The target is HypA, a nickel metallochaperone for hydrogenase maturation, from the Terrabacteria group: MDEAMLDGNAVAGLLQDVFAVETTTTIATCAGCGAPSPMGATQVYRGAGFVLRCPRCEQAMVTLVPADGRLWIGFPGIRTLQVPVDDS

The starting design is an 89-residue minibinder: SERMKRALRERIEEIQALLKRVTQESARRGFSSPEAVSEMYSLVTQVDFVALEFEKFVKAGGNSEARLRELMAAAELVDSKIKRFRAAN

The predicted pose of the binder on its target:
């Protein structure tokens, strides 16, 4: 098992700190190929930080870099996000 | 070869560790510009790309020395970019 190659569920705690909702079920639309996918289904490689890549075309969609008590988050490849909200 | 695979894996791990240290240093001091922050993100994705390509090569059972040399050259290029980034910031 390649410990360095993960899925988006592995960063769920970091993402939850950024967004007020459960984000692994948030649908991200890839800016590179247009494919929608749950963020939990993205390819995540842990290295100098985390890069969430499109499972279809491997476009880097989100970069997460924990540093100096902050989470530095970049969105180089997301076109849209669909975030679940409460239905009342 | 297996020797080349081990050498490349170790080099990628060293480069990842270097970038982590450089990022921590830069974040602690405060990034000098929006461009410096953008370059940090770019370097993270470049190291990640080299690591990903290497792991895919290994998982596919690859043995091409030419491919391993290409990946090693890519790793060394990113290392030099990280060092230049560190020196500029």

Two binder helices and their connecting loop lie against the target's strands. There the target offers a nonpolar patch around V65, A67 and W72, a loop at G47 and A48, and a more polar region around Y45, R53 and E58. Every structure and every effect on binding here comes from calculation, with no experiment behind it. Each mutant is compared with the parent, the best design so far, and mutations always refer to the binder.

## Mutant 1

Problem: Binder A27 rests against target A67 and W72, M40 against target V65, and A51 against target Y45. What do A27V, M40F and A51F do together?

Solution: They bring a large predicted loss, with no reliable pose. All three add bulk, so crowding is plausible, but none can be singled out.

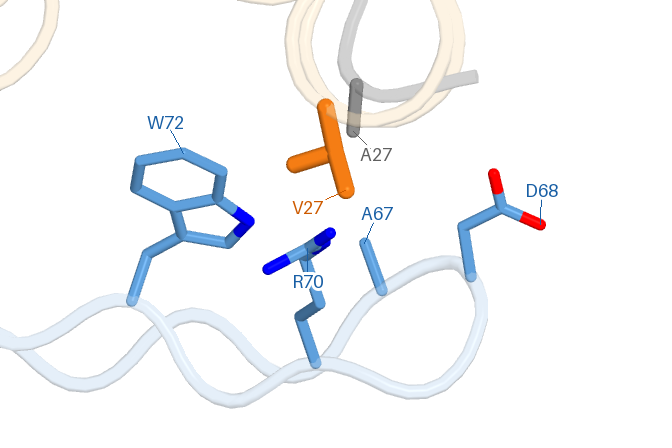
A27V is shown beside target A67, D68, R70 and W72, with the old side chain gray, the new one orange and target residues blue. Dashes in these pictures mark polar contacts in a single prediction; the text goes by what most predictions agree on, which may be fewer bonds.

## Mutant 2

Problem: Binder L19 contacts target A48, F49 grazes target R53, and K56 forms a salt bridge with target E58. How do L19Q, F49E and K56R fare?

Solution: The calculation strongly disfavors them and cannot place the binder with confidence. Making two nonpolar side chains polar may weaken packing, though the effects are not separated.

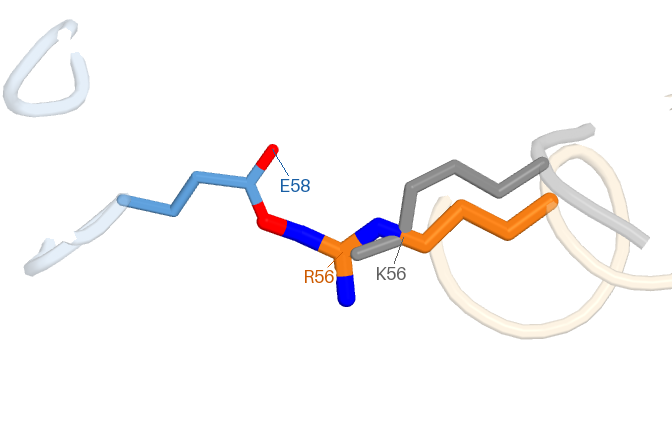
K56R is shown with target E58.

## Mutant 3

Problem: F31, in the binder's loop, lies against target W72. What follows from F31D?

Solution: A large predicted loss follows, and the pose becomes uncertain. A small, charged aspartate probably cannot cover the tryptophan as a phenyl ring does.

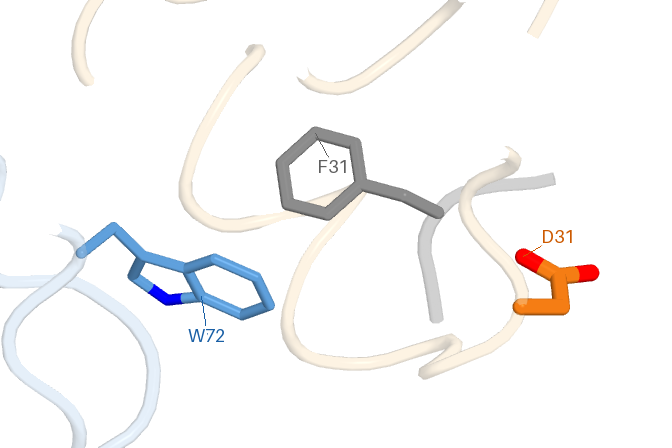
F31D is shown by target W72, with the mutant laid onto the parent's pose.

## Mutant 4

Problem: Binder Q16 touches target G47, while Q24 touches target A67 and hydrogen-bonds to the backbone of target P66 and D68. The backbone of binder T45 bonds to target R53. What about Q16M, Q24R and T45L?

Solution: The set is heavily disfavored, and no dependable complex emerges. Disturbed hydrogen bonding is one possible cause.

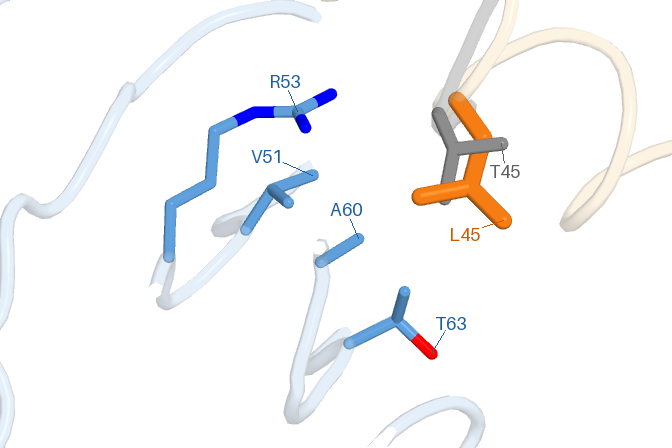
T45L is shown among target V51, R53, A60 and T63.

## Mutant 5

Problem: Binder E55 sits near target D2, another negative charge. Does E55L matter?

Solution: Predicted binding is essentially unchanged, and the parent stays. Leucine finds no steady partner, and the repulsion it removes is probably minor.

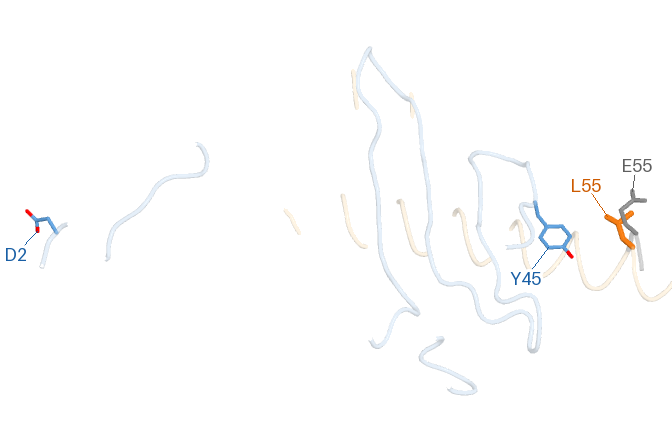
E55L is shown with target D2 and Y45.

## Mutant 6

Problem: Binder K56 pairs with the opposite charge of target E58. What does K56Y do?

Solution: The calculation is indifferent, so the parent stays. Tyrosine only brushes target E58. Binder D48 loses its salt bridge to target R53, while Q16 gains a hydrogen bond to target Y45, and such shifts may cancel.

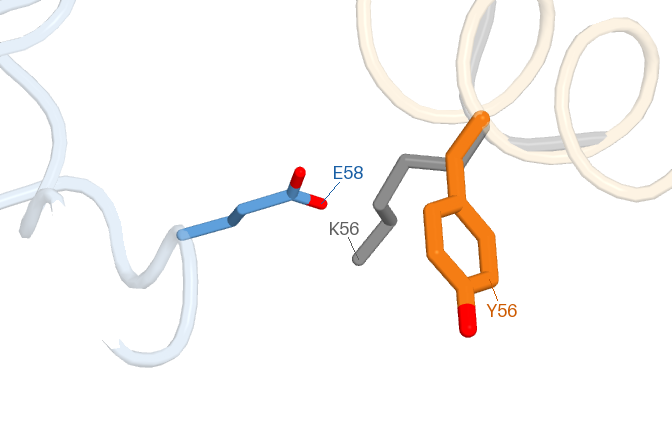
K56Y is shown by target E58, with the parent laid onto the mutant's pose.

## Mutant 7

Problem: Binder A27 sits against target A67 and W72. What happens with A27L alone?

Solution: It gives a predicted loss, without a trustworthy pose. The space seems to suit a small side chain, which also fits the mutant containing A27V.

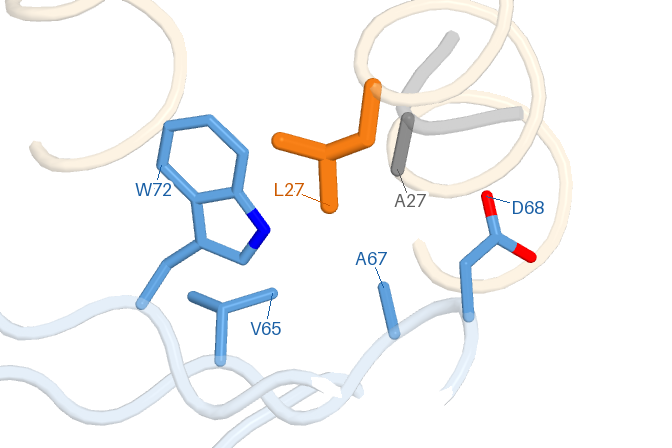
A27L is shown among target V65, A67, D68 and W72.

## Mutant 8

Problem: Binder M40 contacts target V65, and L52 lightly touches target M5, Y45, R53 and E58. How do M40I and L52F compare with the parent?

Solution: The predicted loss is large and the placement unreliable. Either branching at 40 or a ring at 52 could fit poorly.

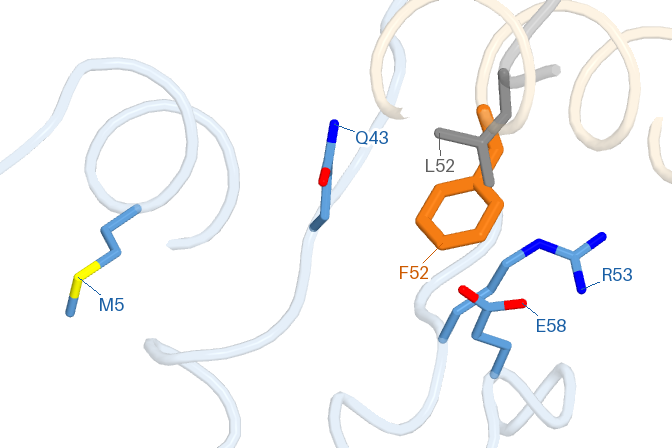
L52F is shown with target M5, Q43, R53 and E58.

## Mutant 9

Problem: Binder Q16 lies on target G47, and L52 skims the region around target R53 and E58. What comes of Q16N with L52H?

Solution: A large predicted gain makes this the new parent. N16 lies against target Y45 and G47 and hydrogen-bonds to Y45 and the A48 backbone. H52 makes only light contacts, and binder V44 now meets target G49. The shorter amide may be better placed for the target loop, though both mutations could contribute.

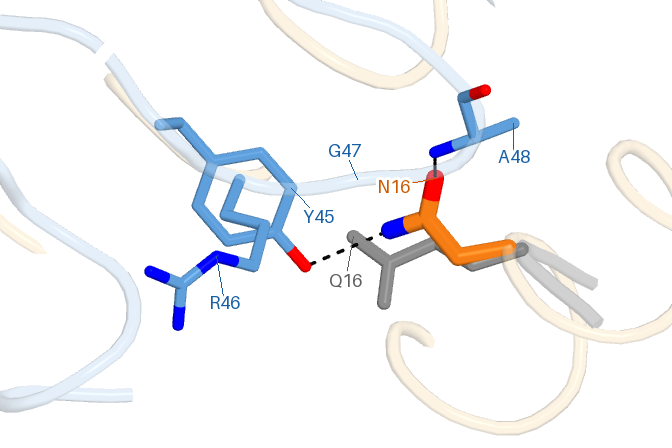
Q16N is shown with target Y45, R46, G47 and A48.

## Mutant 10

Problem: Binder N16 bonds to target Y45 and the A48 backbone. With H52 kept, what does N16Q do?

Solution: The reversal is strongly disfavored, and the pose is no longer secure. Asparagine therefore matters in this parent, perhaps because an extra methylene displaces the amide from its partners.

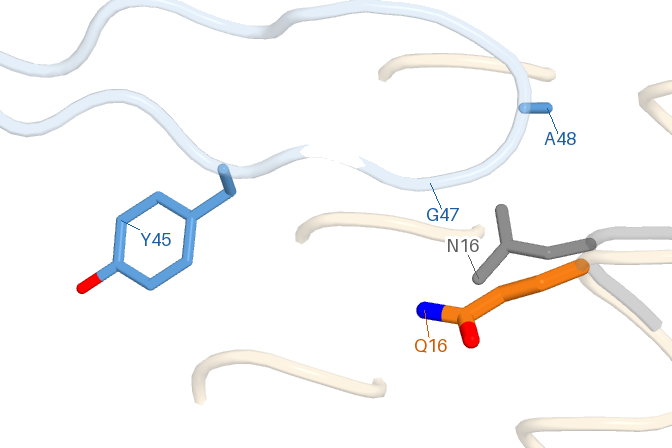
N16Q is shown with target Y45, G47 and A48.

## Mutant 11

Problem: Binder Y41 spreads over target T63, V65, W72, I73 and G74 and bonds to the I73 backbone. What is the effect of Y41I?

Solution: The calculation favors it, and I41 joins N16 and H52 in the parent. Isoleucine touches only target T63 and G74, but binder V44 now reaches target A48, T45 hydrogen-bonds to target T63, and H52 settles against target R53. The smaller side chain may let the whole helix seat better.

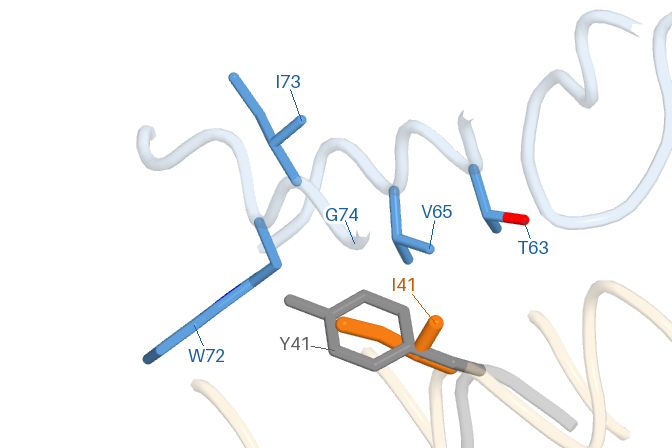
Y41I is shown among target T63, V65, W72, I73 and G74.

## Mutant 12

Problem: In this parent, binder N16 touches target G47 and bonds to the A48 backbone. How does N16Q fare alongside I41?

Solution: The result is a predicted loss. Glutamine only grazes those residues, and binder T45 and F49 lose contacts with target R53. The missing bond to the loop is a likely contributor.

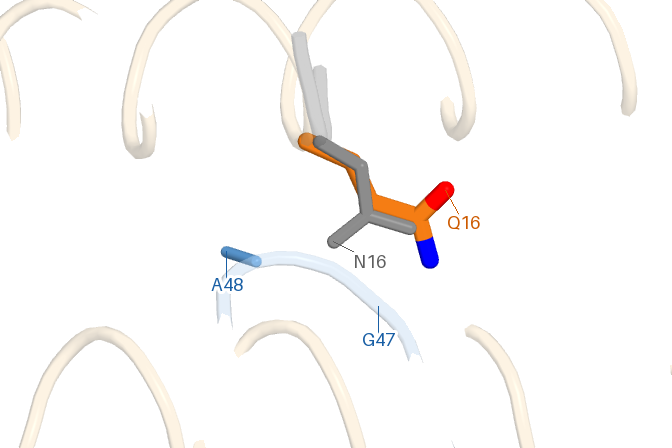
N16Q is shown with target G47 and A48.

## Mutant 13

Problem: Binder E55 now has no consistent target partner. What does the charge reversal E55R bring?

Solution: Computed binding stays about level, and the mutation is not kept. Arginine lies against target Y45, but that contact alone apparently adds little.

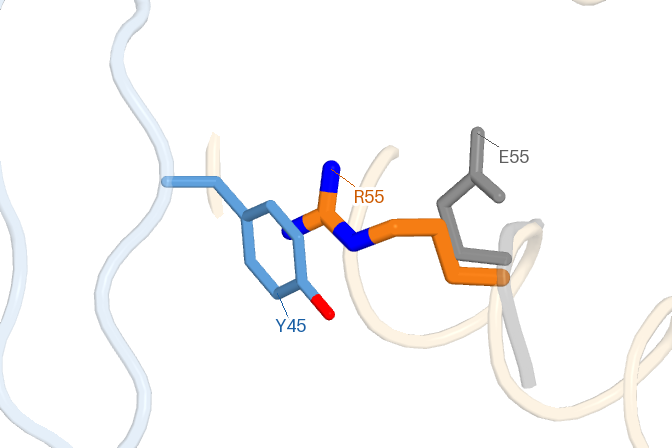
E55R is shown with target Y45.

## Mutant 14

Problem: Binder T23 just reaches target V65 and A67, and F49 rests on target R53. What do T23I and F49D change?

Solution: The prediction hardly moves, and the parent stands. I23 meets target V65 and D49 forms a salt bridge with target R53. Lost contacts, from binder V44 to target A48 and from the T45 backbone to target R53, may offset these.

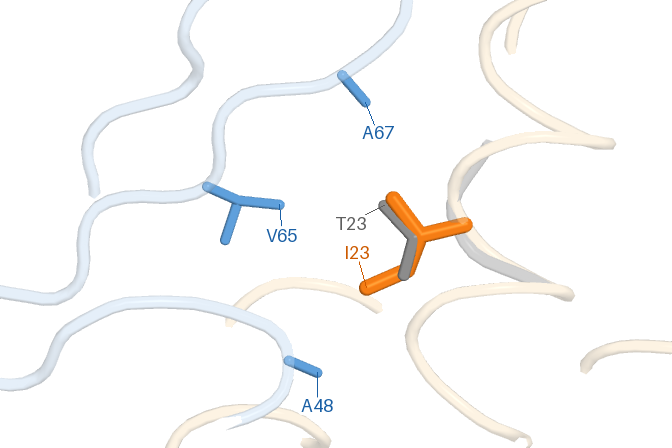
T23I is shown with target A48, V65 and A67.

## Mutant 15

Problem: Binder N16 bonds to the backbone of target A48, and F31 covers target W72. Where do N16V and F31I lead?

Solution: They lead to a large predicted loss. Valine touches target G47, but its side chain cannot hydrogen-bond, and I31 scarcely reaches target R70 and W72. Both parts of the interface probably suffer.

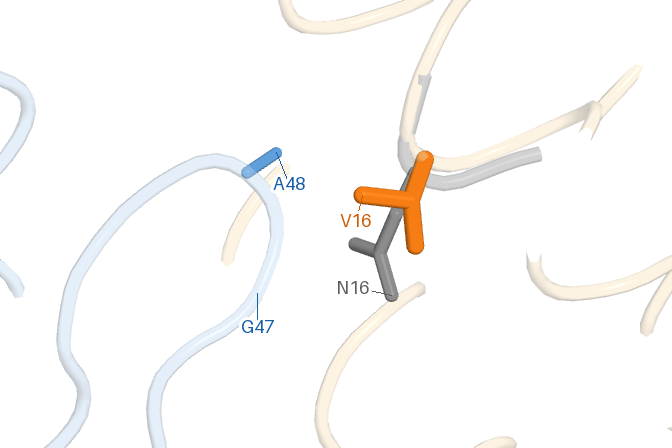
N16V is shown with target G47 and A48.

## Mutant 16

Problem: Binder N16 engages target G47 and A48, F49 leans on target R53, and E55 lacks a steady contact. What happens when N16Q, F49D and E55R are combined?

Solution: The combination is favored by the calculation and becomes the parent. Here glutamine keeps both the target G47 contact and the A48 backbone bond. D49 forms a salt bridge with target R53, while R55 lies on target Y45, close to the like charge of R53. The aspartate may ease that repulsion. No mutant with just one of these three shows a gain, and the contacts do not fully explain why they work together.

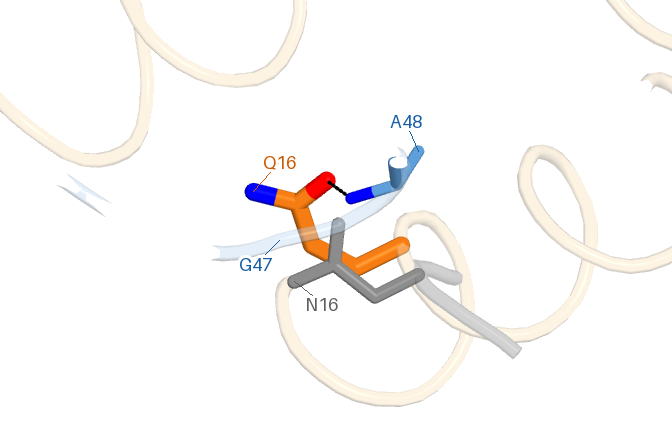
N16Q is shown beside target G47 and A48.

## The resulting design

Mutant 16 is the best overall, with a large predicted gain over the start and a confidently modelled interface. It carries Y41I, F49D, L52H and E55R, with position 16 back at glutamine.

Its sequence is: SERMKRALRERIEEIQALLKRVTQESARRGFSSPEAVSEMISLVTQVDDVAHEFRKFVKAGGNSEARLRELMAAAELVDSKIKRFRAAN

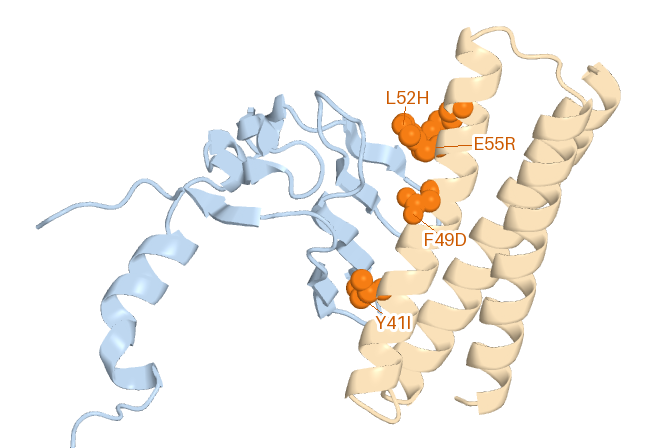
The whole complex is shown with the target pale blue, the binder pale orange and the side chains that differ from the start as orange spheres.

## What this target wants

Around target W72, the predictions favor an aromatic ring at binder position 31 and a small residue at 27. The compact, nonpolar I41 is preferred to tyrosine, and binder V37, M40 and V44 complete the modelled packing over target T63, V65 and W72.

At the target's G47 and A48 loop, they favor an amide at binder position 16 that can bond to the backbone. Asparagine wins both direct comparisons, while glutamine serves when the surrounding sequence lets it make that bond.

Around target R53, the favored design places acidic D48 and D49, with H52 bonding to target E58 and R55 lying on target Y45. These have support as a set, without proof for any one alone.

The predictions argue against leucine at 27 and aspartate at 31. Less certainly, since these come only with other mutations, they argue against a nonpolar residue at 16, isoleucine at 31, and a ring or branched side chain at 40.